# Fitting a minibinder to an AHH domain-containing protein

Target sequence: MRNFQDAHPTKPVQIHHFASNKSKVYTPQFELILQNYEDLDLDGEWNKEPLHHQGRHPNDYHDFVLQQMKDINLIAQGNSEIFKKEFESRVKDVIRNKEEMLYSAYWKKLKSGS

Starting minibinder sequence: QPPPDLPPQIPSTPEFLEFLREAGYADVLGEEADDSDANMTPEDAAAERAWSRRIMRALRRWLRRRAAA

Predicted complex (target, then binder):
């Protein structure tokens, strides 16, 4: 029996990098921000969580994470503990409670009403 | 008390996209990313880090050029 993985809680549990380390466009921007934080990198536990997800995520998702990281950077001003605390509340909590944000159908519905 | 060092200047998203186009990286625009660890080898991870370093160096030069203008 085949699993239906789109928008279903039956997707495999896989480690999710909230700020992607696989994007030619977004990863350099995340890493530029992280240069302000000596002990943070994209493979740190602060950026990872097991989630029911699979596949590629749309640029609208990555734009959301990037904007949050820019806002967090202004708040934390080089303090890694503040950065991680704000990332937990502004990024990880939001997405773990609304995993449809990982997929394009969510963003299309949000932008176009269709 | 001494002020903390300010973080490096972070370009706006439109600025970063403009940089990619001017620097000849327009081909990467619009790519979707797969951010699952399940399919990334250590070699792929190293290649992505090398790409990011290359882009960050190019971006810093581009920003300095714009600031000097």
């Amino acid at each position: 029996m085949r699993n239906f993985q789109d928008a279903h809680p039956t997707k495999p549990v896989q480690i999710h990098h909230f700020a992607s380390n696989k994007s030619k466009v977004y990863t350099p921007q995340f890493e530029l921000i992280l240069q302000n934080y000596e002990d943070l990198d994209l493979d740190g536990e602060w950026n990872k969580e097991p989630l029911h997800h699979q596949g590629r995520h749309p640029n609208d998702y990555h734009d959301f994470v990037l904007q949050q990281m820019k806002d967090i950077n202004l708040i934390a001003q080089g303090n890694s503990e503040i950065f991680k605390k704000e990332f937990e509340s502004r990024v990880k909590d939001v997405i773990r409670n609304k995993e449809e944000m990982l997929y394009s159908a969510y963003w299309k519905k949000l932008k176009s009403g269709s | 008390q001494p002020p903390p060092d300010l973080p490096p200047q972070i370009p706006s998203t439109p600025e970063f996209l403009e940089f990619l186009r001017e620097a000849g990286y327009a081909d990467v625009l619009g790519e979707e990313a797969d951010d699952s660890d399940a399919n990334m080898t250590p070699e792929d991870a190293a290649a992505e880090r090398a790409w990011s370093r290359r882009i960050m160096r190019a971006l810093r030069r581009w920003l300095r050029r714009r600031a000097a203008a």

The target was an AHH domain-containing protein from Bacillota, possibly a single domain of it. Its binding site included a helical face carrying Pro28, Glu31, Leu32, Ile33 and Lys70, a loop running through Asn21, Lys22, Lys24 and Val25, and another loop around Arg56 and His57.

The 69-residue binder was mutated by a script, and each variant was built on and compared with the incumbent, the best design up to that point. All structures and binding effects here came from computation, not measurement. Mutations always refer to the binder.

## The lysine-bearing loop and its surroundings

With Val28Leu + Arg60Leu applied, predicted binding was about the same, and the starting design stayed the incumbent. Binder Leu28 rested against target Lys24, as valine had. Binder position 60 traded a hydrogen bond to target Gln35 for packing against target Leu32. Elsewhere, new packing may have offset lost hydrogen bonds to the target's loop.

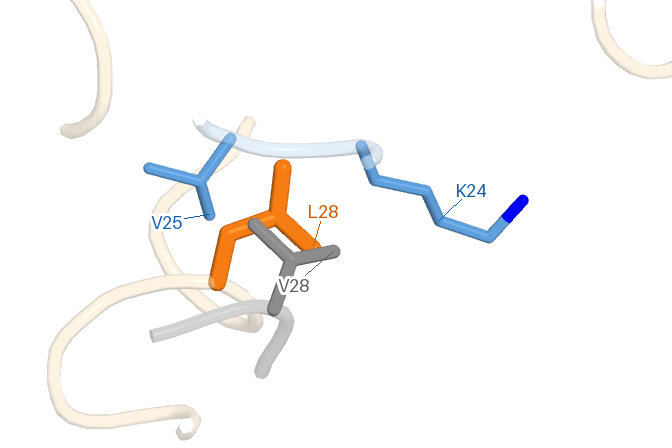
Val28Leu beside target Lys24 and Val25, with the old side chain gray, the new one orange and target residues blue. Each close-up shows one of several predicted models, with close polar atoms joined by dashes; the text goes by what most predictions agree on, which may be fewer bonds.

Swapping in Ser36Glu + Trp51Phe gave a weaker predicted binder. Binder Ser36 had hydrogen-bonded to target Gln14 and Lys22, and binder Trp51 to the backbone of target Lys24. Phenylalanine lacks tryptophan's ring NH, a possible cause, but the variant could not be placed reliably enough to tell.

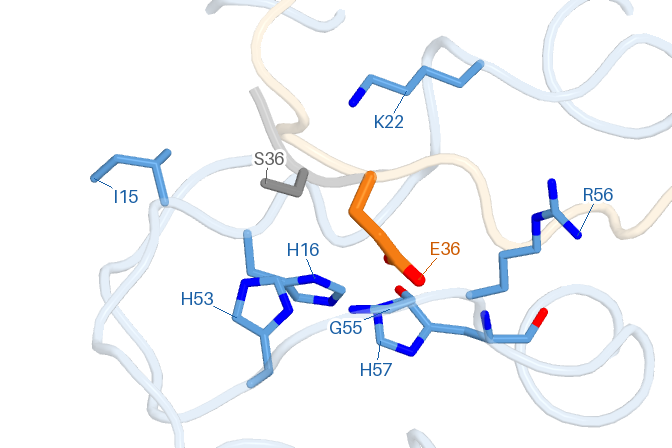
Ser36Glu overlaid on the incumbent's pose, near target Lys22, His53 and His57.

As far as modelled binding went, Leu17His + Glu48Leu was beneficial, and the pair was kept. Binder position 17 only grazed target Val25, before and after. Binder position 48 gave up a salt bridge to target Lys24 and lay against target Lys22 and Lys24 instead. Lysine's long hydrocarbon stem can suit a leucine, though neither mutation was tested alone.

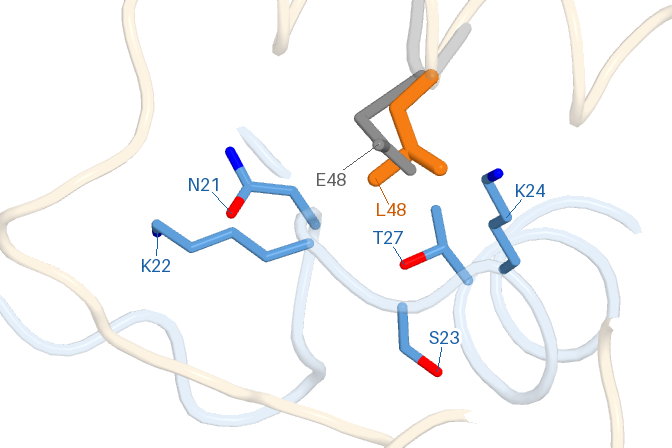
Glu48Leu beside target Asn21, Lys22 and Lys24.

Once Pro8Leu + Leu48Ser was in place, the binder was predicted to hold on more tightly, and this became the incumbent. Binder Pro8 had brushed target Leu32, while its replacement found no steady partner. Binder Ser48 exchanged the lysine packing for a hydrogen bond to the backbone of target Asn21, plausibly a good use of a short polar side chain. New packing against target Val25, His57 and Pro58 may also have helped.

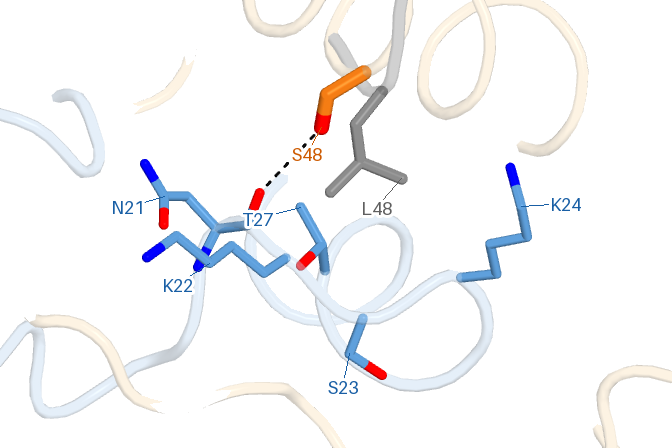
Leu48Ser beside target Asn21, Lys22 and Lys24.

## The binder's loops and Trp51

Ile10Leu + Asp37Ala left the binder far weaker in the prediction, with no dependable bound structure. Binder Ile10 had nestled against target Leu32, Ile33 and Lys70, and binder Asp37 against target Gln14. Leucine is similarly greasy but branches differently, so shape may matter at position 10, unless losing the aspartate was responsible.

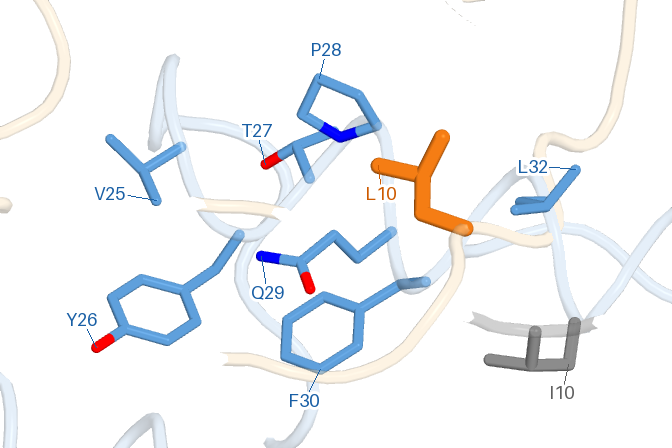
Ile10Leu overlaid on the incumbent's pose, near target Pro28, Gln29 and Leu32.

With Ser36Tyr + Leu59Val applied, computed binding was sharply reduced. The backbone of binder Ser36 had hydrogen-bonded to target Lys22, while binder Leu59 hardly reached target Leu32. The variant's placement was uncertain, so crowding by the tyrosine was only a guess.

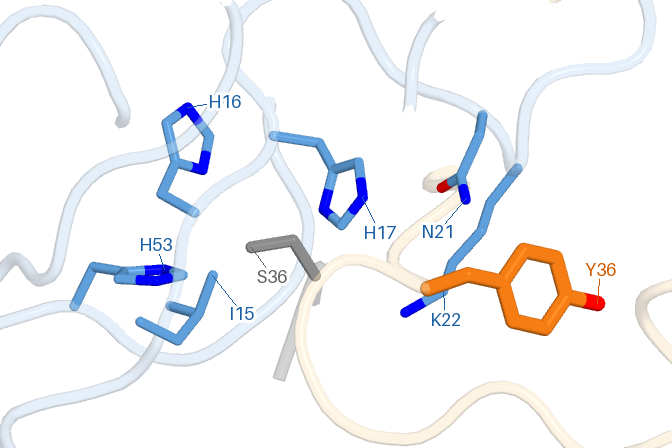
Ser36Tyr overlaid on the incumbent's pose, near target His17, Lys22 and His53.

Swapping in Ala33Glu + Met40Arg made for a weaker binder in the model. Binder Ala33 had touched target Ser23 and formed a backbone-to-backbone hydrogen bond with target His57; glutamate leaned on target Lys24 instead. Binder Arg40 added a hydrogen bond to target Asn21 but lost methionine's contact with target Lys22. The new polar contacts apparently did not repay the loss of the loop's hold on target His57.

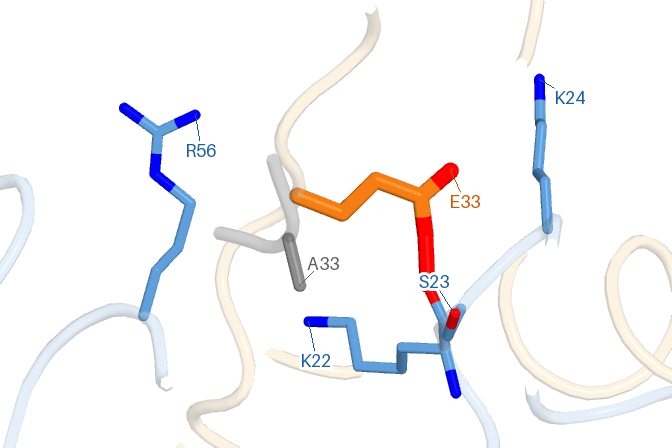
Ala33Glu near target Ser23, Lys24 and Arg56, with the old binder overlaid on the new pose.

For predicted binding, Met40Tyr + Trp51Phe was detrimental. Binder Tyr40 stayed against target Lys22 and hydrogen-bonded to the backbone of target Asn21. Binder Phe51 still lay on target Lys24 but lost the bond to its backbone, suggesting that an aromatic ring alone does only part of tryptophan's job.

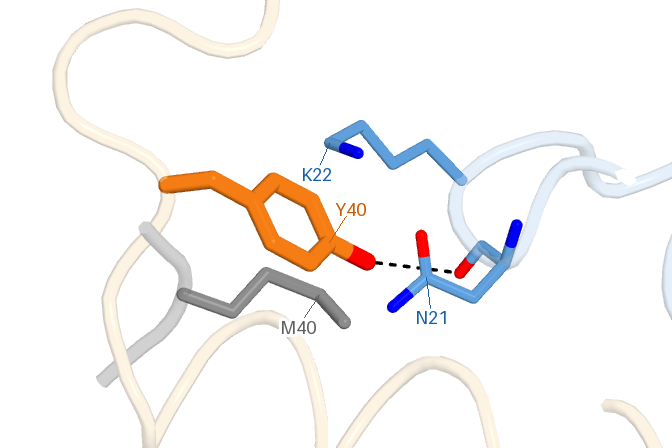
Met40Tyr beside target Asn21 and Lys22.

Once Asp35His + Ser48Asn was introduced, the modelled binder held on more loosely. Binder Asn48 preserved the hydrogen bond to target Asn21. Binder Asp35 had sat against target Gln54 and hydrogen-bonded to target Gly55, whereas histidine moved over to target Lys22. That lost anchoring looked the likelier cause, though packing on target Val25 and His57 also fell away.

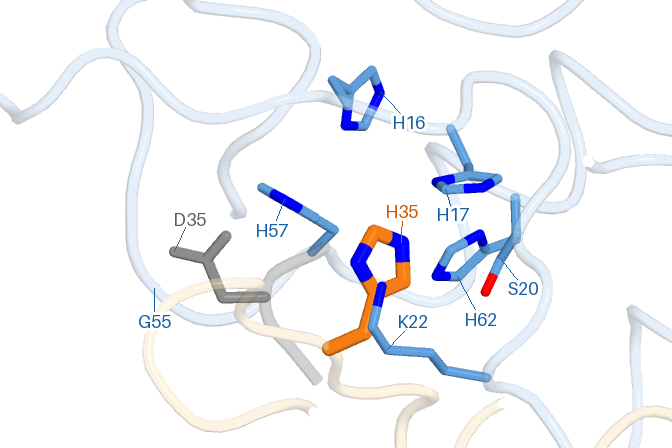
Asp35His among target Lys22, Gly55 and His57.

Ala33Gln + Trp51Asp left the design a much weaker predicted binder. Binder Gln33 lost the backbone bond to target His57, binder Asp51 only skimmed target Lys24, and the whole binder shifted. An acid beside a lysine sounds attractive, but aspartate probably could not replace tryptophan's broad surface and hydrogen-bond donor.

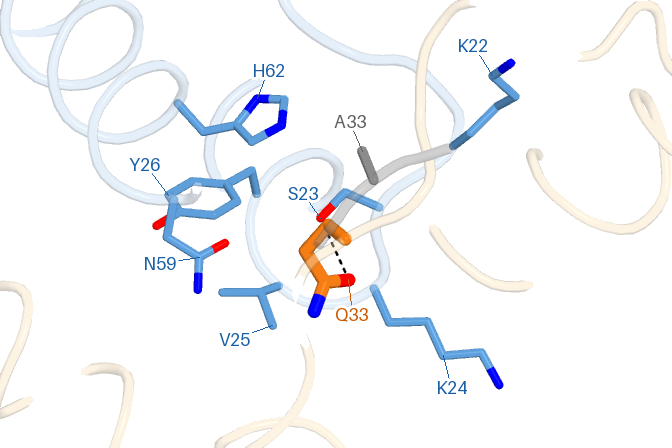
Ala33Gln near target Ser23, Asn59 and His62.

With Trp51Tyr + Arg60Thr applied, expected binding was reduced. Binder Arg60 had no steady contact in this incumbent, and threonine only brushed target Leu32 and Gln35. Binder Tyr51 kept the packing on target Lys24 without the backbone bond. Tyrosine can donate a hydrogen bond, but its hydroxyl presumably sat in an unsuitable place.

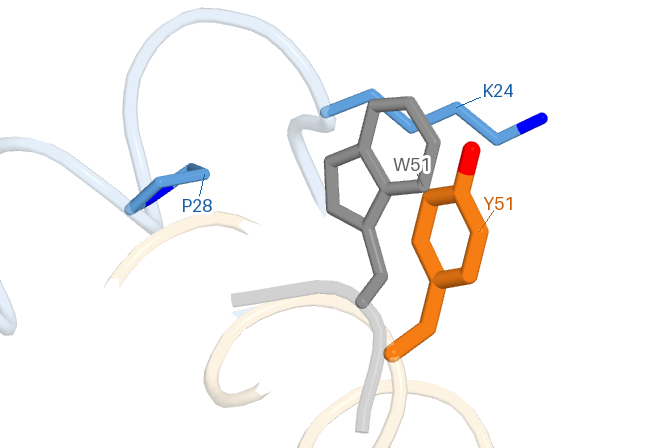
Trp51Tyr beside target Lys24 and Pro28.

## The helical face and the flanking loops

Swapping in Glu31Ser + Met56Trp produced a far weaker binder by computation, with no trustworthy placement. The binder's Glu31 had been marginal to the interface, but its Met56 had lain across target Glu31, Leu32 and Gln35. A rigid double ring may have been too bulky where a flexible chain had fitted.

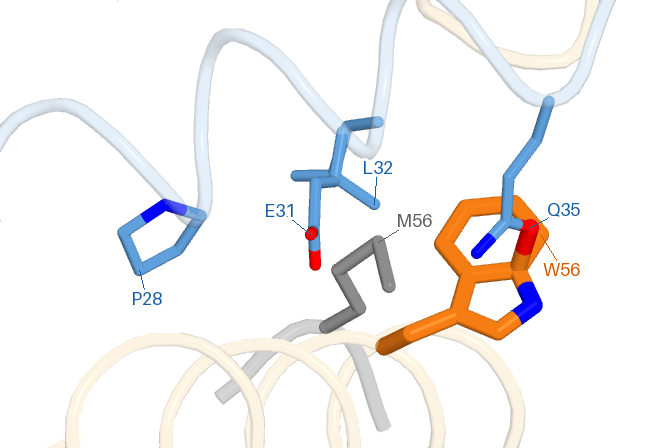
Met56Trp against target Pro28, Glu31, Leu32 and Gln35.

As far as predicted binding went, Ile10Met + Asp34Lys was severely detrimental. The binder shifted, and its Met10 touched target Gln29 and Leu32, giving up target Ile33 and Lys70. Binder Lys34 put a like charge where aspartate had formed a salt bridge with target Arg56. Either change could have done the damage.

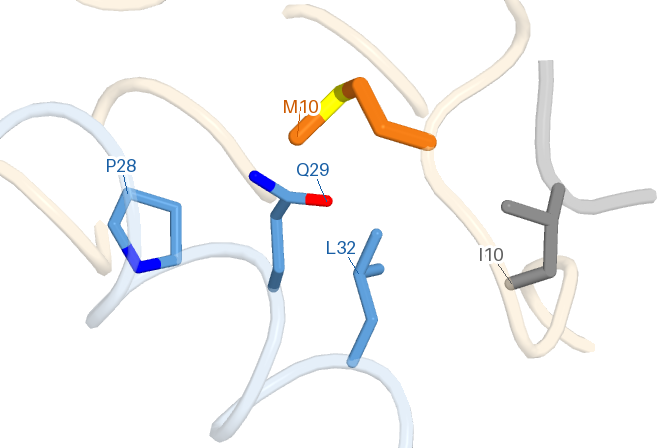
Ile10Met near target Pro28, Gln29 and Leu32, with the old binder overlaid on the new pose.

Once Glu32Leu + Ala33Asn was in place, the binder was expected to bind far more loosely, and no reliable complex emerged. Binder Glu32 had contacted target Arg56, His57 and Pro58, next to binder Ala33's backbone bond with target His57. Every larger residue tried at position 33 accompanied a loss, hinting at limited room.

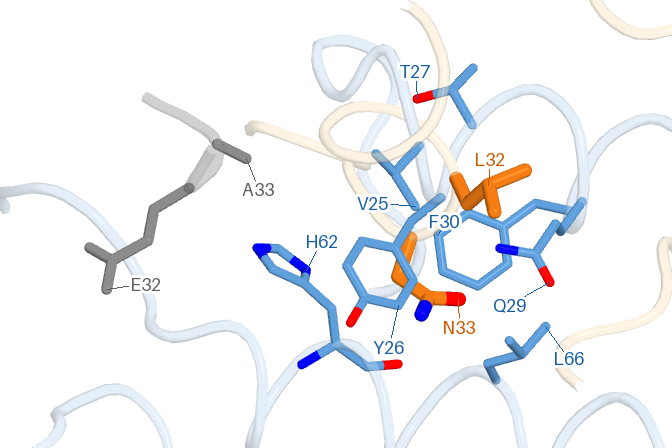
Glu32Leu + Ala33Asn overlaid on the incumbent's pose, near target Val25, Tyr26 and His62.

Gln9Pro + Met56Leu left the design a stronger predicted binder, and both mutations joined the incumbent. Binder Pro9 lightly touched target Leu32, where glutamine had made no lasting contact. Binder Leu56 kept target Glu31 and Leu32 as partners and exchanged target Gln35 for Pro28. Compact leucine may have suited that nonpolar patch, and proline may have stiffened the binder's loop; their effects could not be separated.

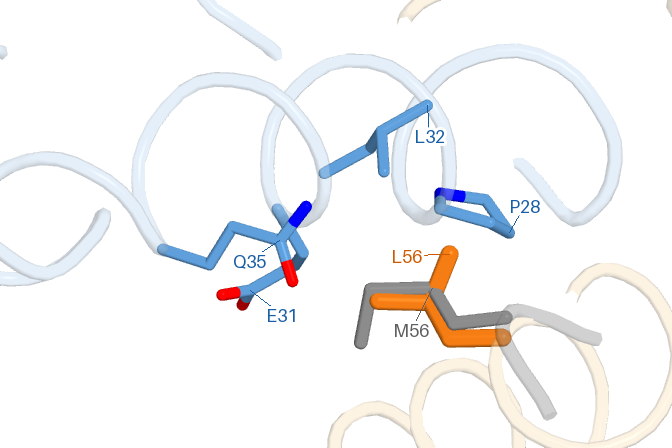
Met56Leu against target Pro28, Glu31, Leu32 and Gln35.

With Phe16Val + Leu56Phe applied, modelled binding fell steeply, and the bound arrangement became uncertain. Binder Phe16 had rested on target Gln29, which valine might not reach. At binder position 56, phenylalanine, like tryptophan earlier, may have overfilled the space by target Pro28, Glu31 and Leu32.

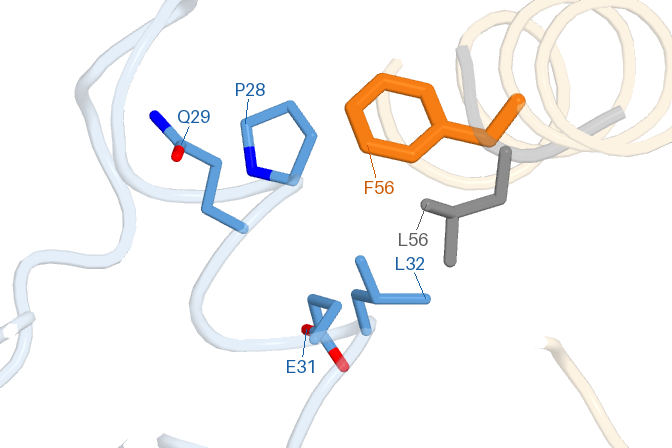
Leu56Phe overlaid on the incumbent's pose, near target Pro28, Glu31 and Leu32.

Swapping in Ile10Pro + Ile55Val gave a much weaker binder in the prediction. Binder Val55 still met target Pro28, but binder Pro10 lost all of isoleucine's packing. The binder shifted, and its Pro11 lost a backbone hydrogen bond to target Lys70. This again pointed to binder Ile10 as a likely anchor.

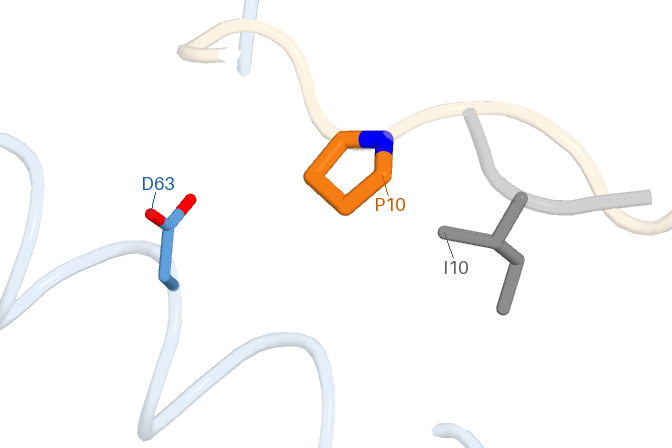
Ile10Pro with target Asp63, the old binder overlaid on the new pose.

For computed binding, Ser36Tyr + Ile55Leu was detrimental. Binder Ser36 made only glancing contacts in this incumbent, and tyrosine settled against target Gly55. Binder position 55 stayed on target Pro28, while binder Asp34 gained a salt bridge to target Arg56. These contacts did not explain the loss.

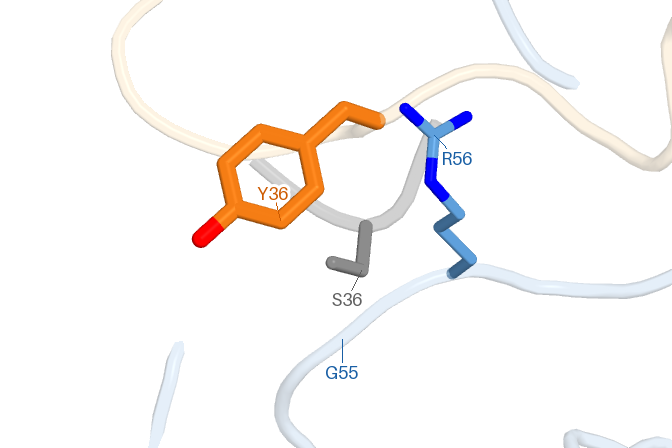
Ser36Tyr near target Gly55 and Arg56, with the old binder overlaid on the new pose.

Once Asp37Glu + Leu56Glu was introduced, predicted binding was far looser, with no convincing bound structure. Binder Asp37 had scarcely met target Lys22, whereas binder Leu56 had packed against the helical face. A negative charge there would probably be unwelcome beside the target's nonpolar Pro28 and Leu32 and acidic Glu31.

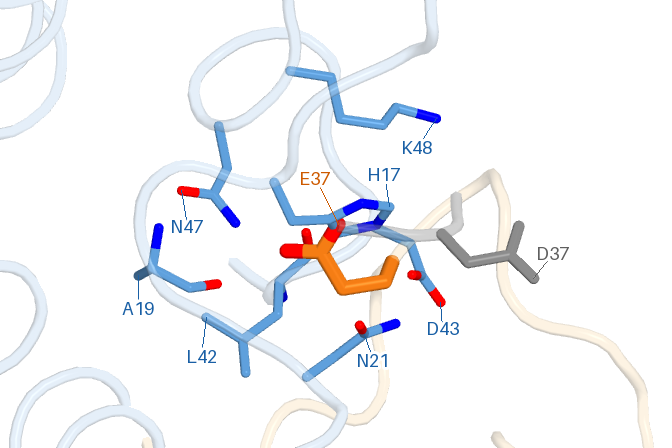
Asp37Glu overlaid on the incumbent's pose, near target His17, Asn21 and Asp43.

## The whole interface

The best design was the incumbent established by Gln9Pro + Met56Leu. Relative to the start it carried Pro8Leu + Gln9Pro + Leu17His + Glu48Ser + Met56Leu, and it was predicted to bind far better, with a confidently modelled interface.

Final sequence: QPPPDLPLPIPSTPEFHEFLREAGYADVLGEEADDSDANMTPEDAAASRAWSRRILRALRRWLRRRAAA

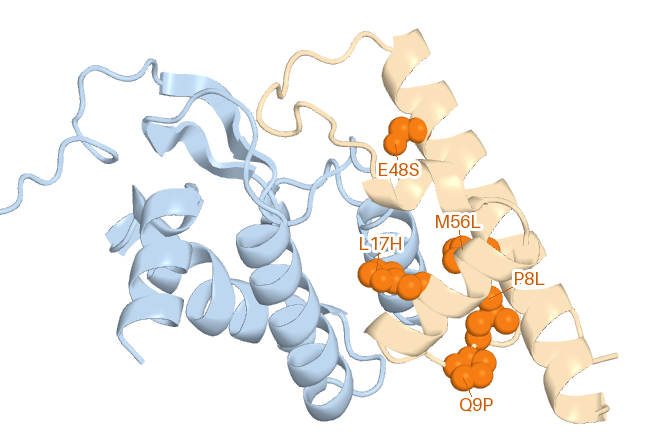
The final complex, with the target pale blue, the binder pale orange and side chains that differ from the start as orange spheres.

Because mutations came in pairs, the preferences at single positions are inferences. On the target's helical face, the predictions favored branched, nonaromatic hydrophobic side chains: binder Ile10 against target Leu32, Ile33 and Lys70, binder Ile55 on target Pro28, and binder Leu56 across target Pro28, Glu31 and Leu32. The binder's Leu8, Pro11 and Phe16 added supporting contacts.

Along the lysine-bearing loop, they favored packing combined with hydrogen bonds to the target's backbone, with binder Trp51 reaching target Lys24 and the small, polar binder Ser48 reaching target Asn21. The binder's Val28, Leu29 and Met40 supplied nonpolar surface around them, while its Asp34 and Asp35 lay against target Arg56 and His57.

The predictions went against variants that replaced binder Ile10 or Trp51, put an aromatic or acidic residue at binder position 56, enlarged binder Ala33 or Ser36, or gave up the aspartates facing the target's Arg56 loop.